# Mutating a minibinder against a Flavobacteriia LUD domain-containing protein

The binder covers a surface where strands bearing aromatic and aliphatic side chains meet helices rich in aspartate and glutamate. This surface belongs to a LUD domain-containing protein from Flavobacteriia, and the 73-residue minibinder lays two helices against it.

Target sequence: MSIFKKLFKKSSDSESTQKKDDGRSKYMPEEKLPLDERFIHNFTTQGGRFLYSLDENEVHANFEDVLVEHDFFETNVLCHDSNLRNRFNGFNLKFSDVHDDCSFFLTTCEYIIADNGAILFSSNQLKEKKPADFPDTMIVLATASQIVESIGEGLRGIKHRSGSNIPTNITTLKNFEEPNKQEKKDLMNYGVPNKRVYLILLEDL

Starting binder: MSRRERLRRFSLLFSLEWLAPAHLEYLAEAGRRFVEAVRSGEAVEEAREEFLKRIRSMERFVRDVRRQAEELR

Co-folded model of the target and the binder:
């Protein structure tokens, strides 16, 4: 896992340097947005589409609003999660495990990362495939309790919850398609595939 | 400001900027198609059902965003 080596190496060097300069006054603390606002800020700044829900009725209302925006009626939906299929079975959608001709991917995630606005997936959501293999539009169901500060915390969380059966294909998704395609085209020269990502966040805290 | 109020603010801004125009556009189109169907006498029932679905979706959307906007300070 090359990402693990990179993360630990950078964190170690930065930590030791910062600790030596502890002579400054405590009346000037470093300001950070709260965990949840930091995620939302970073997620939306990258083109993420954020929808907040207090309960299941609001989850369904937000889901319907996404369907309306894309005119996704009676369409095929890629969804590997039987619980999600049950939660949304009232929308007259055709759930599938096969990518072909699906309008969007309906999924959960492992964690959502405050420090960079990314969504952390594993084989639990993606199986053996990469984001490029999925529909251009994704609807991700998450809960407020799934917000963590860093990718390192997310990786530790996956390991803790999995015990000895750690999932594979651990993948971060970031840099999403902005709502204004014309503006994105003027700014983007990287050649990186972007997804249209709706995050429906359910308040569980 | 409570956590729920702060997160509601971010979500409301997205709803108004991107979702509201979509609801308006599809309702208007469904209305035009319903008028055309009534005038031609073809597929009237299908056009009526689609228009009424868009009306119900718009009513729910407007009610929700109105409530959210009234709760912001």
């Amino acid at each position: 896992m090359s990402i693990f080596k990179k993360l630990f190496k950078k964190s170690s060097d930065s930590e030791s340097t910062q600790k030596k300069d502890d002579g400054r006054s405590k009346y000037m603390p470093e300001e950070k947005l709260p965990l949840d606002e930091r995620f939302i800020h970073n997620f939306t700044t990258q083109g993420g589409r954020f929808l907040y829900s207090l309960d299941e009725n609001e989850v369904h209302a937000n889901f319907e609003d996404v369907l309306v925006e894309h005119d996704f009626f009676e369409t095929n939906v890629l969804c590997h999660d039987s619980n999600l299929r049950n939660r949304f079975n009232g929308f007259n959608l055709k759930f599938s495990d096969v990518h072909d001709d699906c309008s969007f991917f309906l999924t959960t995630c492992e964690y959502i990362i405050a420090d960079n606005g990314a969504i952390l997936f594993s084989s639990n959501q993606l199986k053996e495939k990469k984001p490029a293999d999925f529909p251009d539009t994704m609807i991700v169901l998450a809960t407020a309790s799934q917000i963590v500060e860093s990718i390192g915390e997310g990786l530790r969380g996956i390991k803790h919850r999995s015990g000895s059966n750690i999932p594979t294909n651990i993948t971060t998704l970031k840099n999403f398609e902005e709502p204004n395609k014309q503006e994105k085209k003027d700014l983007m020269n990287y050649g990186v595939p972007n997804k249209r990502v709706y995050l429906i966040l359910l308040e569980d805290l | 400001m409570s956590r729920r109020e702060r997160l509601r603010r971010f979500s409301l801004l997205f709803s108004l900027e991107w979702l509201a125009p979509a609801h308006l556009e599809y309702l208007a189109e469904a209305g035009r198609r319903f008028v055309e169907a009534v005038r031609s006498g073809e597929a009237v029932e299908e056009a009526r059902e689609e228009f009424l679905k868009r009306i119900r979706s718009m009513e729910r959307f407007v009610r929700d965003v109105r409530r959210q906007a009234e709760e912001l300070r």

All structures and effects on binding described here are computed estimates, with no experimental test behind them. Each mutation is made in the binder and compared with the parent sequence, meaning the best design so far.

## 1. F14Y

Binder Phe14, in the first helix, rests against target Arg49, Leu51 and Tyr198. According to the prediction, F14Y makes the binder worse at holding the target. Tyrosine keeps the Arg49 and Leu51 contacts but loses Tyr198, suggesting that its hydroxyl fits poorly against these strands.

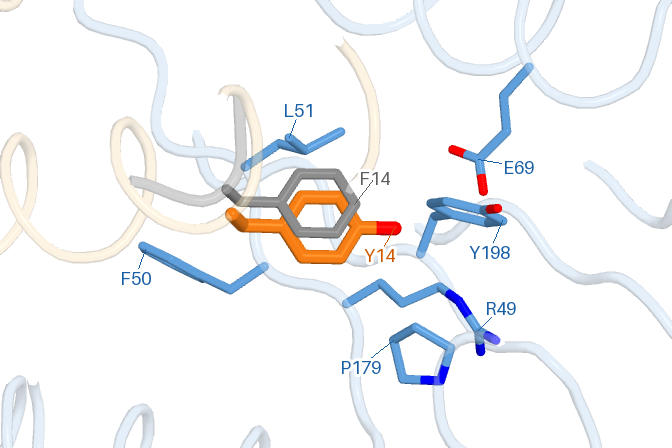
F14Y, with the old side chain gray, the new one orange, and target residues including Arg49, Leu51 and Tyr198 blue. Here and below, any dashes link polar atoms that lie close in one sampled model; the text follows the consensus of the predictions, so the two can differ.

## 2. L19D

Further along that helix, Leu19 touches target Leu51, Asp65 and Glu69. Modelled against the target, L19D shows a large loss in affinity. The mutant cannot be placed reliably, so its contacts are unknown, but repulsion from the two acidic neighbours is a likely cause.

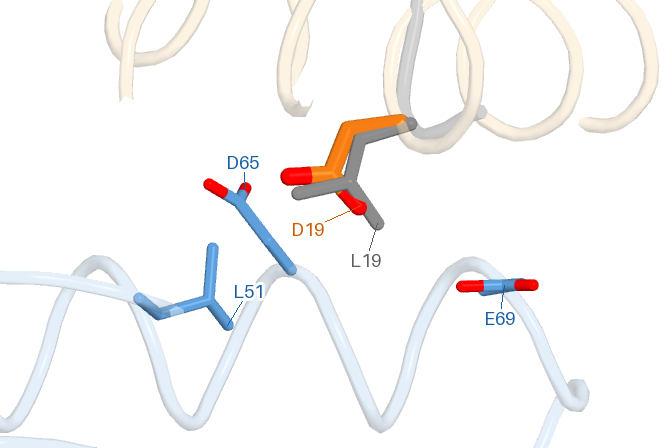
L19D laid onto the parent's pose, beside target Leu51, Asp65 and Glu69.

## 3. R3Y

Near the binder's N-terminus, Arg3 forms salt bridges with target Asp36 and Glu203. Should R3Y be made, recognition of the target is expected to deteriorate. Tyrosine still touches Asp36 and hydrogen-bonds to Glu203, but these neutral contacts are probably a poor substitute for paired charges.

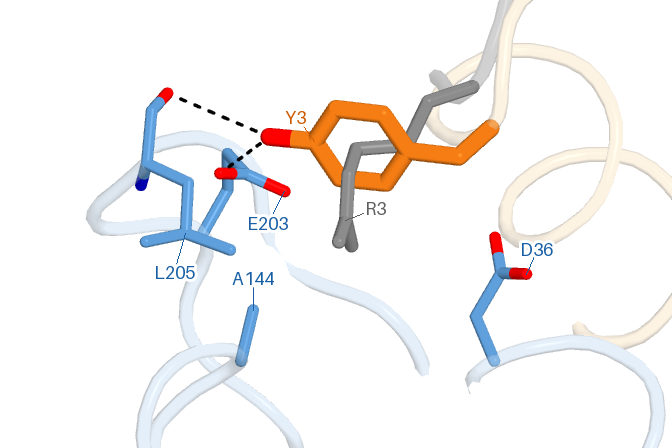
R3Y with target Asp36 and Glu203.

## 4. S11D

Ser11, in the binder's first helix, sits against target Phe50, Leu51 and Tyr52 and hydrogen-bonds to the Tyr52 backbone. S11D is predicted to weaken the binder's hold. Aspartate keeps that bond but loses Phe50 and Leu51, perhaps because a charge is costly to bury among hydrophobic residues.

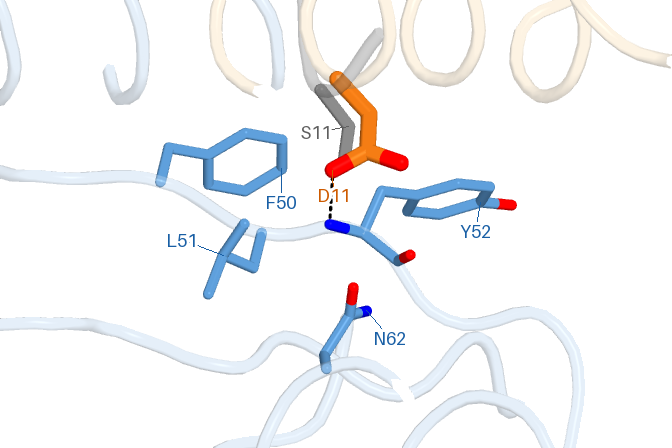
S11D with target Phe50, Leu51 and Tyr52.

## 5. R3K

R3K puts a different positive side chain where binder Arg3 pairs with target Asp36 and Glu203. The computed result is a loss in affinity. Lysine retains both salt bridges, while contacts elsewhere are both gained and lost, leaving no clear explanation. Arginine's broad guanidinium group may span the two acids better.

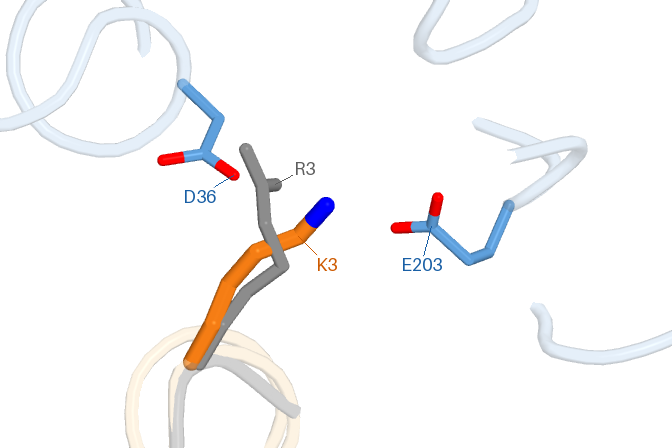
R3K with target Asp36 and Glu203, the old binder laid onto the new pose.

## 6. S15V

Binder Ser15, in the first helix, only grazes target Leu51. With S15V, recognition is expected to continue essentially unaltered. Valine makes equally marginal contact, so this position appears to contribute little. The starting design remains the parent sequence.

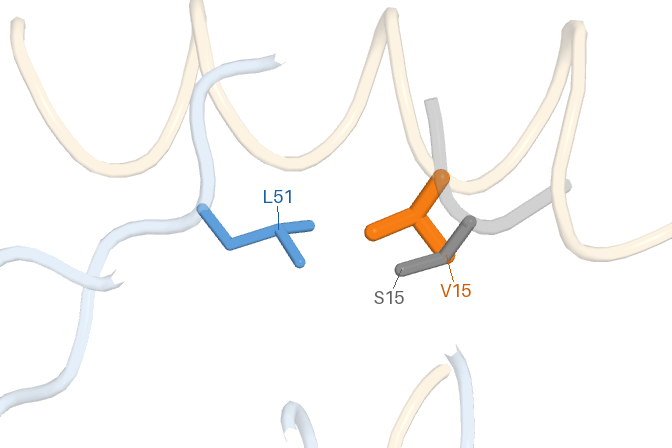
S15V beside target Leu51.

## 7. W18Y

Trp18 reaches from the binder's first helix to Pro179 and Asn180 in a target loop. According to the prediction, W18Y makes the binder better at holding the target. Tyrosine touches the same residues, and binder Leu13 gains contact with target Phe8. Removing the bulky indole may let the helix settle more comfortably. W18Y is carried forward.

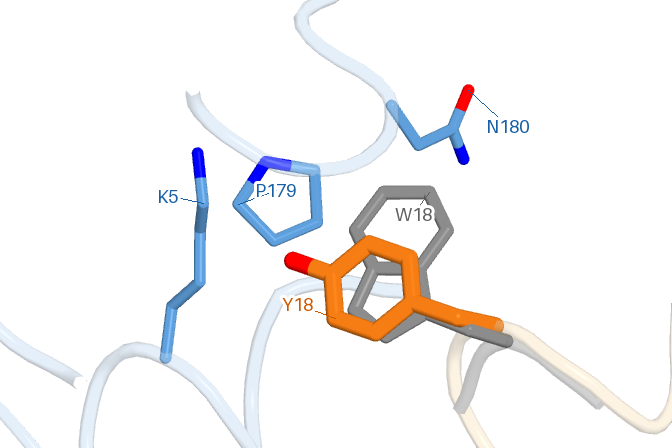
W18Y with target Pro179 and Asn180.

## 8. R54N

In the new parent sequence, Arg54 of the second helix leans on target Phe73. The R54N mutant shows a loss in predicted affinity. Asparagine makes no lasting target contact, probably because it is too short, and binder Leu13 also parts from target Phe8.

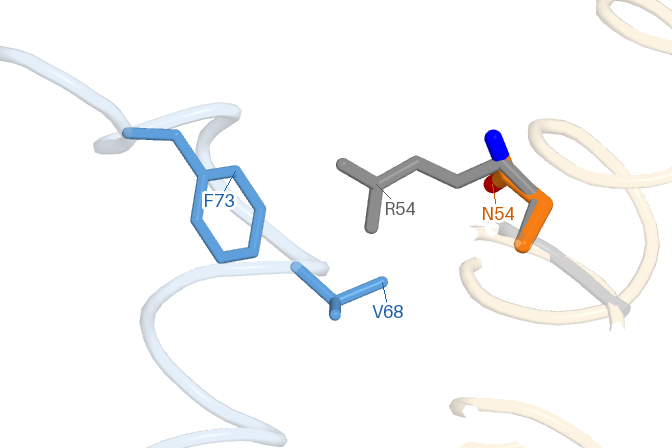
R54N with target Val68 and Phe73.

## 9. Y18F

Y18F removes the hydroxyl from binder Tyr18, which lies against target Pro179 and Asn180. Should this change be made, recognition is predicted to stay about the same. Phenylalanine keeps only the Pro179 contact, suggesting that neither the hydroxyl nor contact with Asn180 is essential. Tyr18 stays.

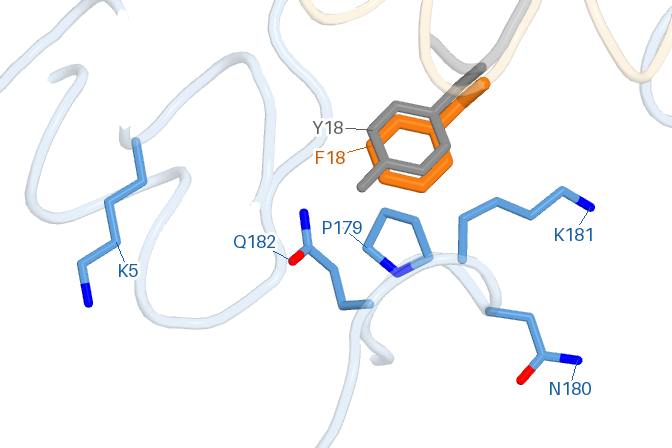
Y18F near target Pro179, Asn180 and Lys181.

## 10. S57R

Ser57, in the binder's second helix, hydrogen-bonds to target Glu64. The prediction is that S57R strengthens the binder's hold. Arginine trades that bond for packing against target Glu64 and Phe73. Its greater reach probably helps, as may a positive charge beside an acidic helix. S57R joins W18Y in the parent sequence.

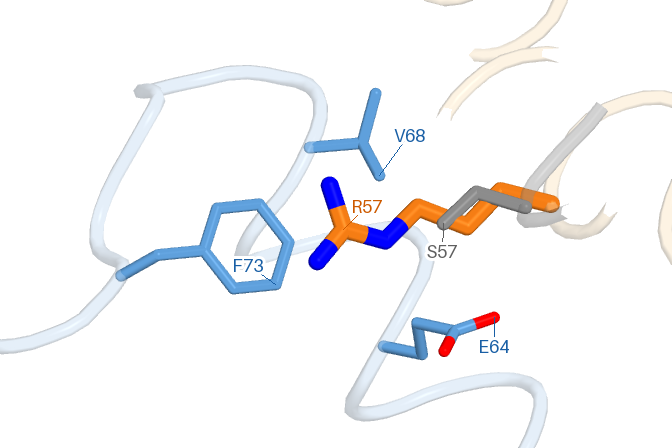
S57R with target Glu64, Val68 and Phe73.

## 11. A22I

Binder Ala22, in the first helix, sits against target Glu69. Modelled with the target, A22I shows a large loss in affinity. Isoleucine adds contact with target Val68, but binder Arg4, Phe14 and Leu19 lose target Tyr52, Tyr198 and Leu51, respectively. The extra bulk seems to disturb the seating of the whole helix.

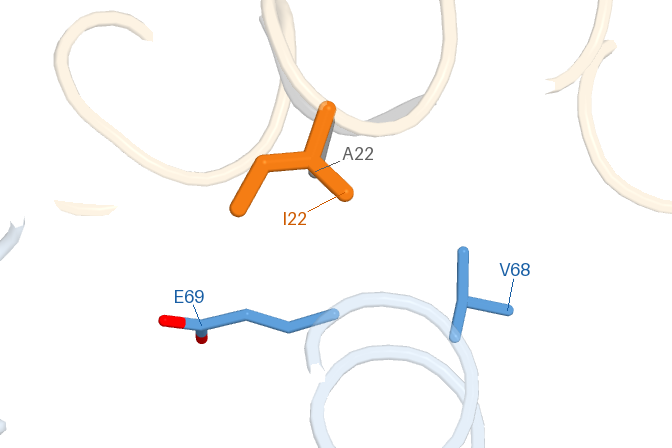
A22I with target Val68 and Glu69.

## 12. R9M

Arg9, in the binder's first helix, touches target Phe8. With R9M, recognition is expected to remain much as it is. Methionine merely brushes target Ile3, which suggests that the original charge and contact matter little. The mutation is not kept.

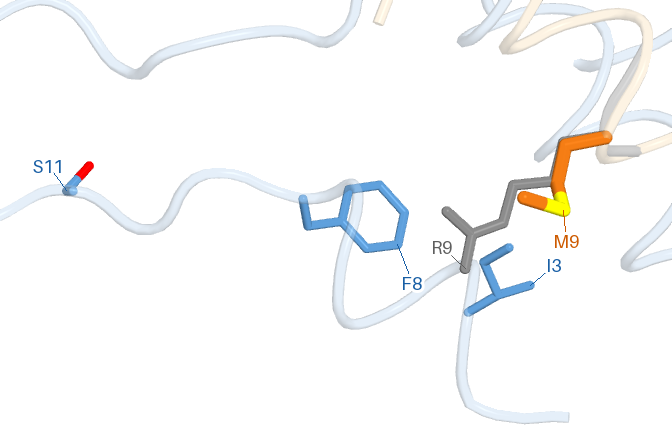
R9M with target Ile3 and Phe8.

## 13. L7M

Early in the first helix, binder Leu7 nestles among target Asp36, Ile40 and Tyr52. According to the prediction, L7M leaves the binder no better or worse at holding the target. Methionine also reaches target Phe50 and Leu201, but binder Arg3 loses its salt bridge to Asp36, possibly cancelling any benefit. Leu7 stays.

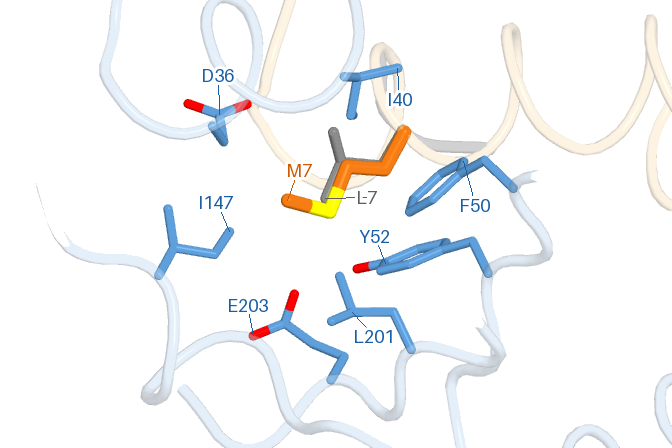
L7M among target Asp36, Ile40, Phe50, Tyr52 and Leu201.

## 14. H23Y

His23, in the binder's first helix, hydrogen-bonds to target Asp65 and touches target Val68. The computed result for H23Y is a gain in affinity. Tyrosine preserves both interactions and also packs against Asp65. This fuller fit apparently outweighs losses elsewhere, including the contacts of binder Tyr26 and Arg54 with target Asp71. H23Y enters the parent sequence.

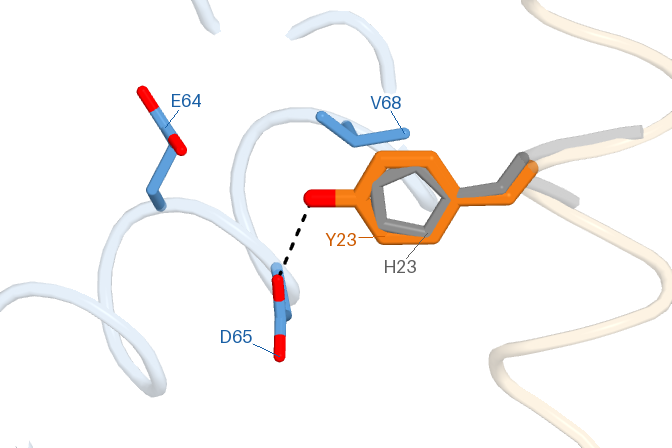
H23Y with target Glu64, Asp65 and Val68.

## 15. Y18R

Y18R replaces the binder ring that rests on target Pro179 and Asn180 with a flexible, charged side chain. Recognition is predicted to continue largely unaltered. Arginine loses both contacts and approaches the like charge of target Arg49, so the contacts do not explain this tolerance. Avoiding tryptophan may matter more here than having a ring. Tyr18 is retained.

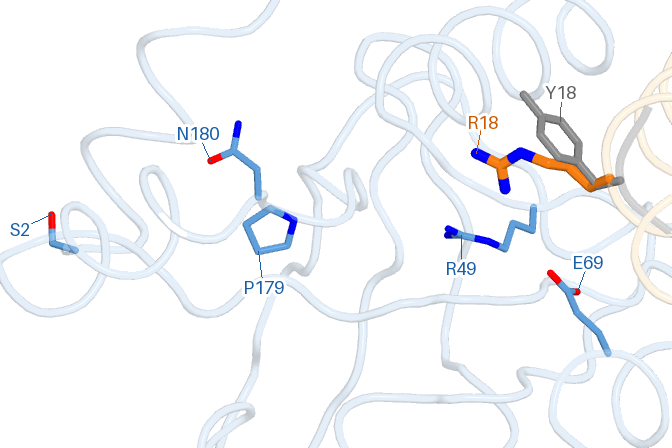
Y18R with target Arg49, Pro179 and Asn180.

## 16. L7A

L7A trims binder Leu7, which contacts target Asp36, Ile40 and Tyr52, to a methyl group. The predicted hold on the target is about the same. Alanine touches target Phe50 and Tyr52, while binder Arg6 gains target Pro34 and binder Arg3 loses its bridge to Asp36. Despite its many neighbours, position 7 seems insensitive to size. The parent sequence is unchanged.

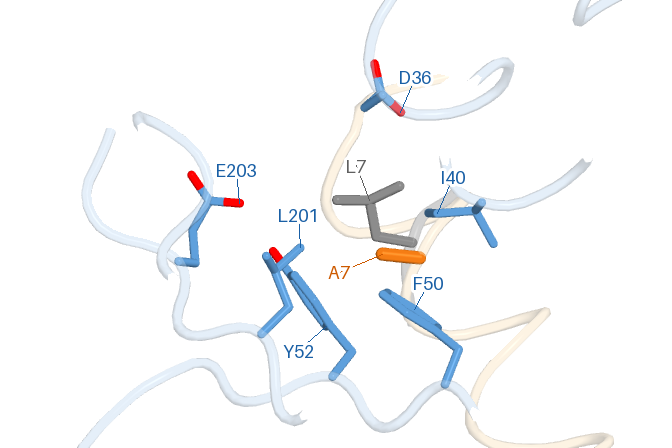
L7A among target Asp36, Ile40, Phe50 and Tyr52.

## 17. Y23G

Binder Tyr23 lies across target Asp65 and Val68, hydrogen-bonding to the former. The Y23G mutant shows a loss in modelled affinity. Glycine scarcely reaches Val68, and new contacts by binder Leu19 and Arg57 do not compensate. The missing ring and hydrogen bond are the likely cause, and glycine may also destabilize the helix.

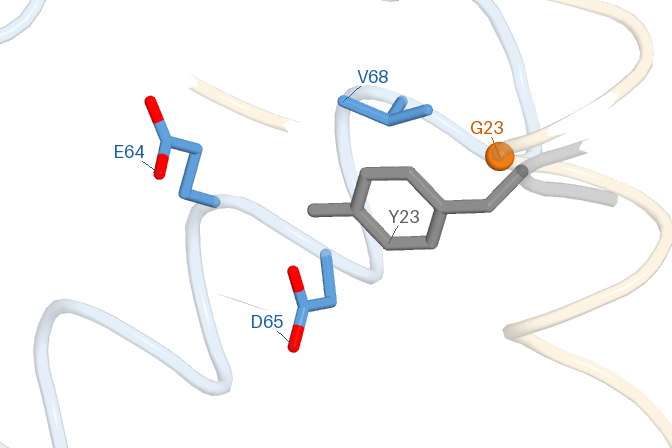
Y23G with target Asp65 and Val68.

## 18. A22L

A22L enlarges binder Ala22 where it meets target Glu69. Should it be made, recognition is expected to deteriorate sharply. Leucine still touches Glu69, as binder Tyr18 now does, but binder Leu19 loses that residue and binder Phe14 loses target Tyr198. As with isoleucine, there appears to be too little room.

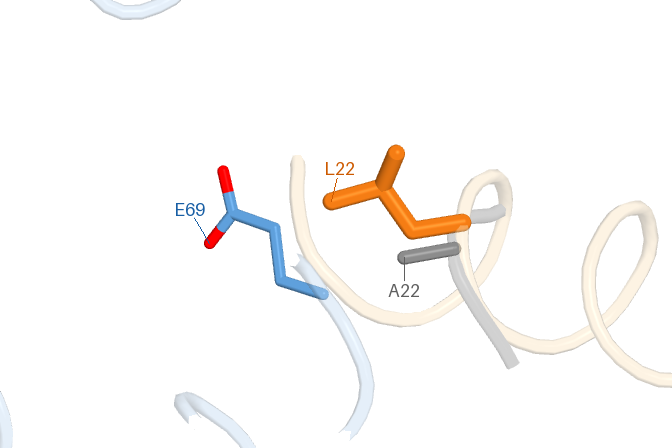
A22L beside target Glu69.

## The final design

The best design combines W18Y, H23Y and S57R. It is predicted to bind far better than the starting design, and its interface is modelled with confidence.

Final binder: MSRRERLRRFSLLFSLEYLAPAYLEYLAEAGRRFVEAVRSGEAVEEAREEFLKRIRRMERFVRDVRRQAEELR

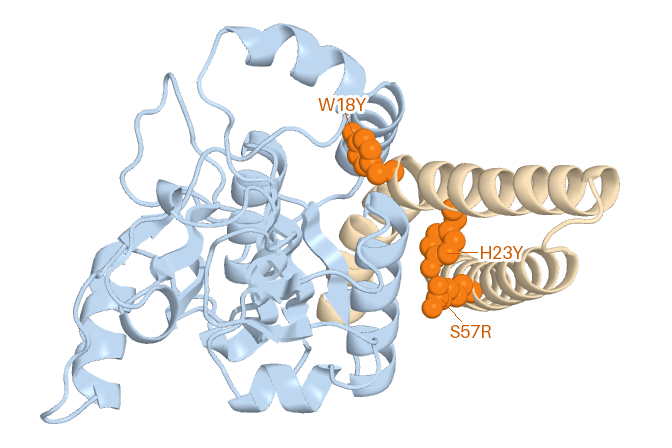
The final complex, with the target pale blue, the binder pale orange, and the side chains changed by W18Y, H23Y and S57R as orange spheres.

## What this target wants from a binder

The predictions favor a first helix that lies close to the target, with uncharged side chains at its centre. On the binder, that means small Ser11 bonding to the strand backbone, Phe14 without a hydroxyl, hydrophobic Leu19 and compact Ala22. Tyrosine is preferred at position 23, where it offers both packing and a hydrogen bond to target Asp65.

Around this centre, the predictions favor long, positive side chains: binder Arg3 for target Asp36 and Glu203, binder Arg57 for target Phe73 and Glu64 (a salt bridge in the final model), and arginine over asparagine at position 54. Binder Arg6, Arg8, Arg60 and Arg67 also pair with target acids, although no mutant tests them. Positions 7, 9 and 15 tolerate the substitutions tried, and position 18 accepts tyrosine, phenylalanine or arginine about equally.

The predictions argue most strongly against aspartate at binder position 19 and bulk at 22, and also against aspartate at 11, glycine at 23 and replacing Arg3, even with lysine.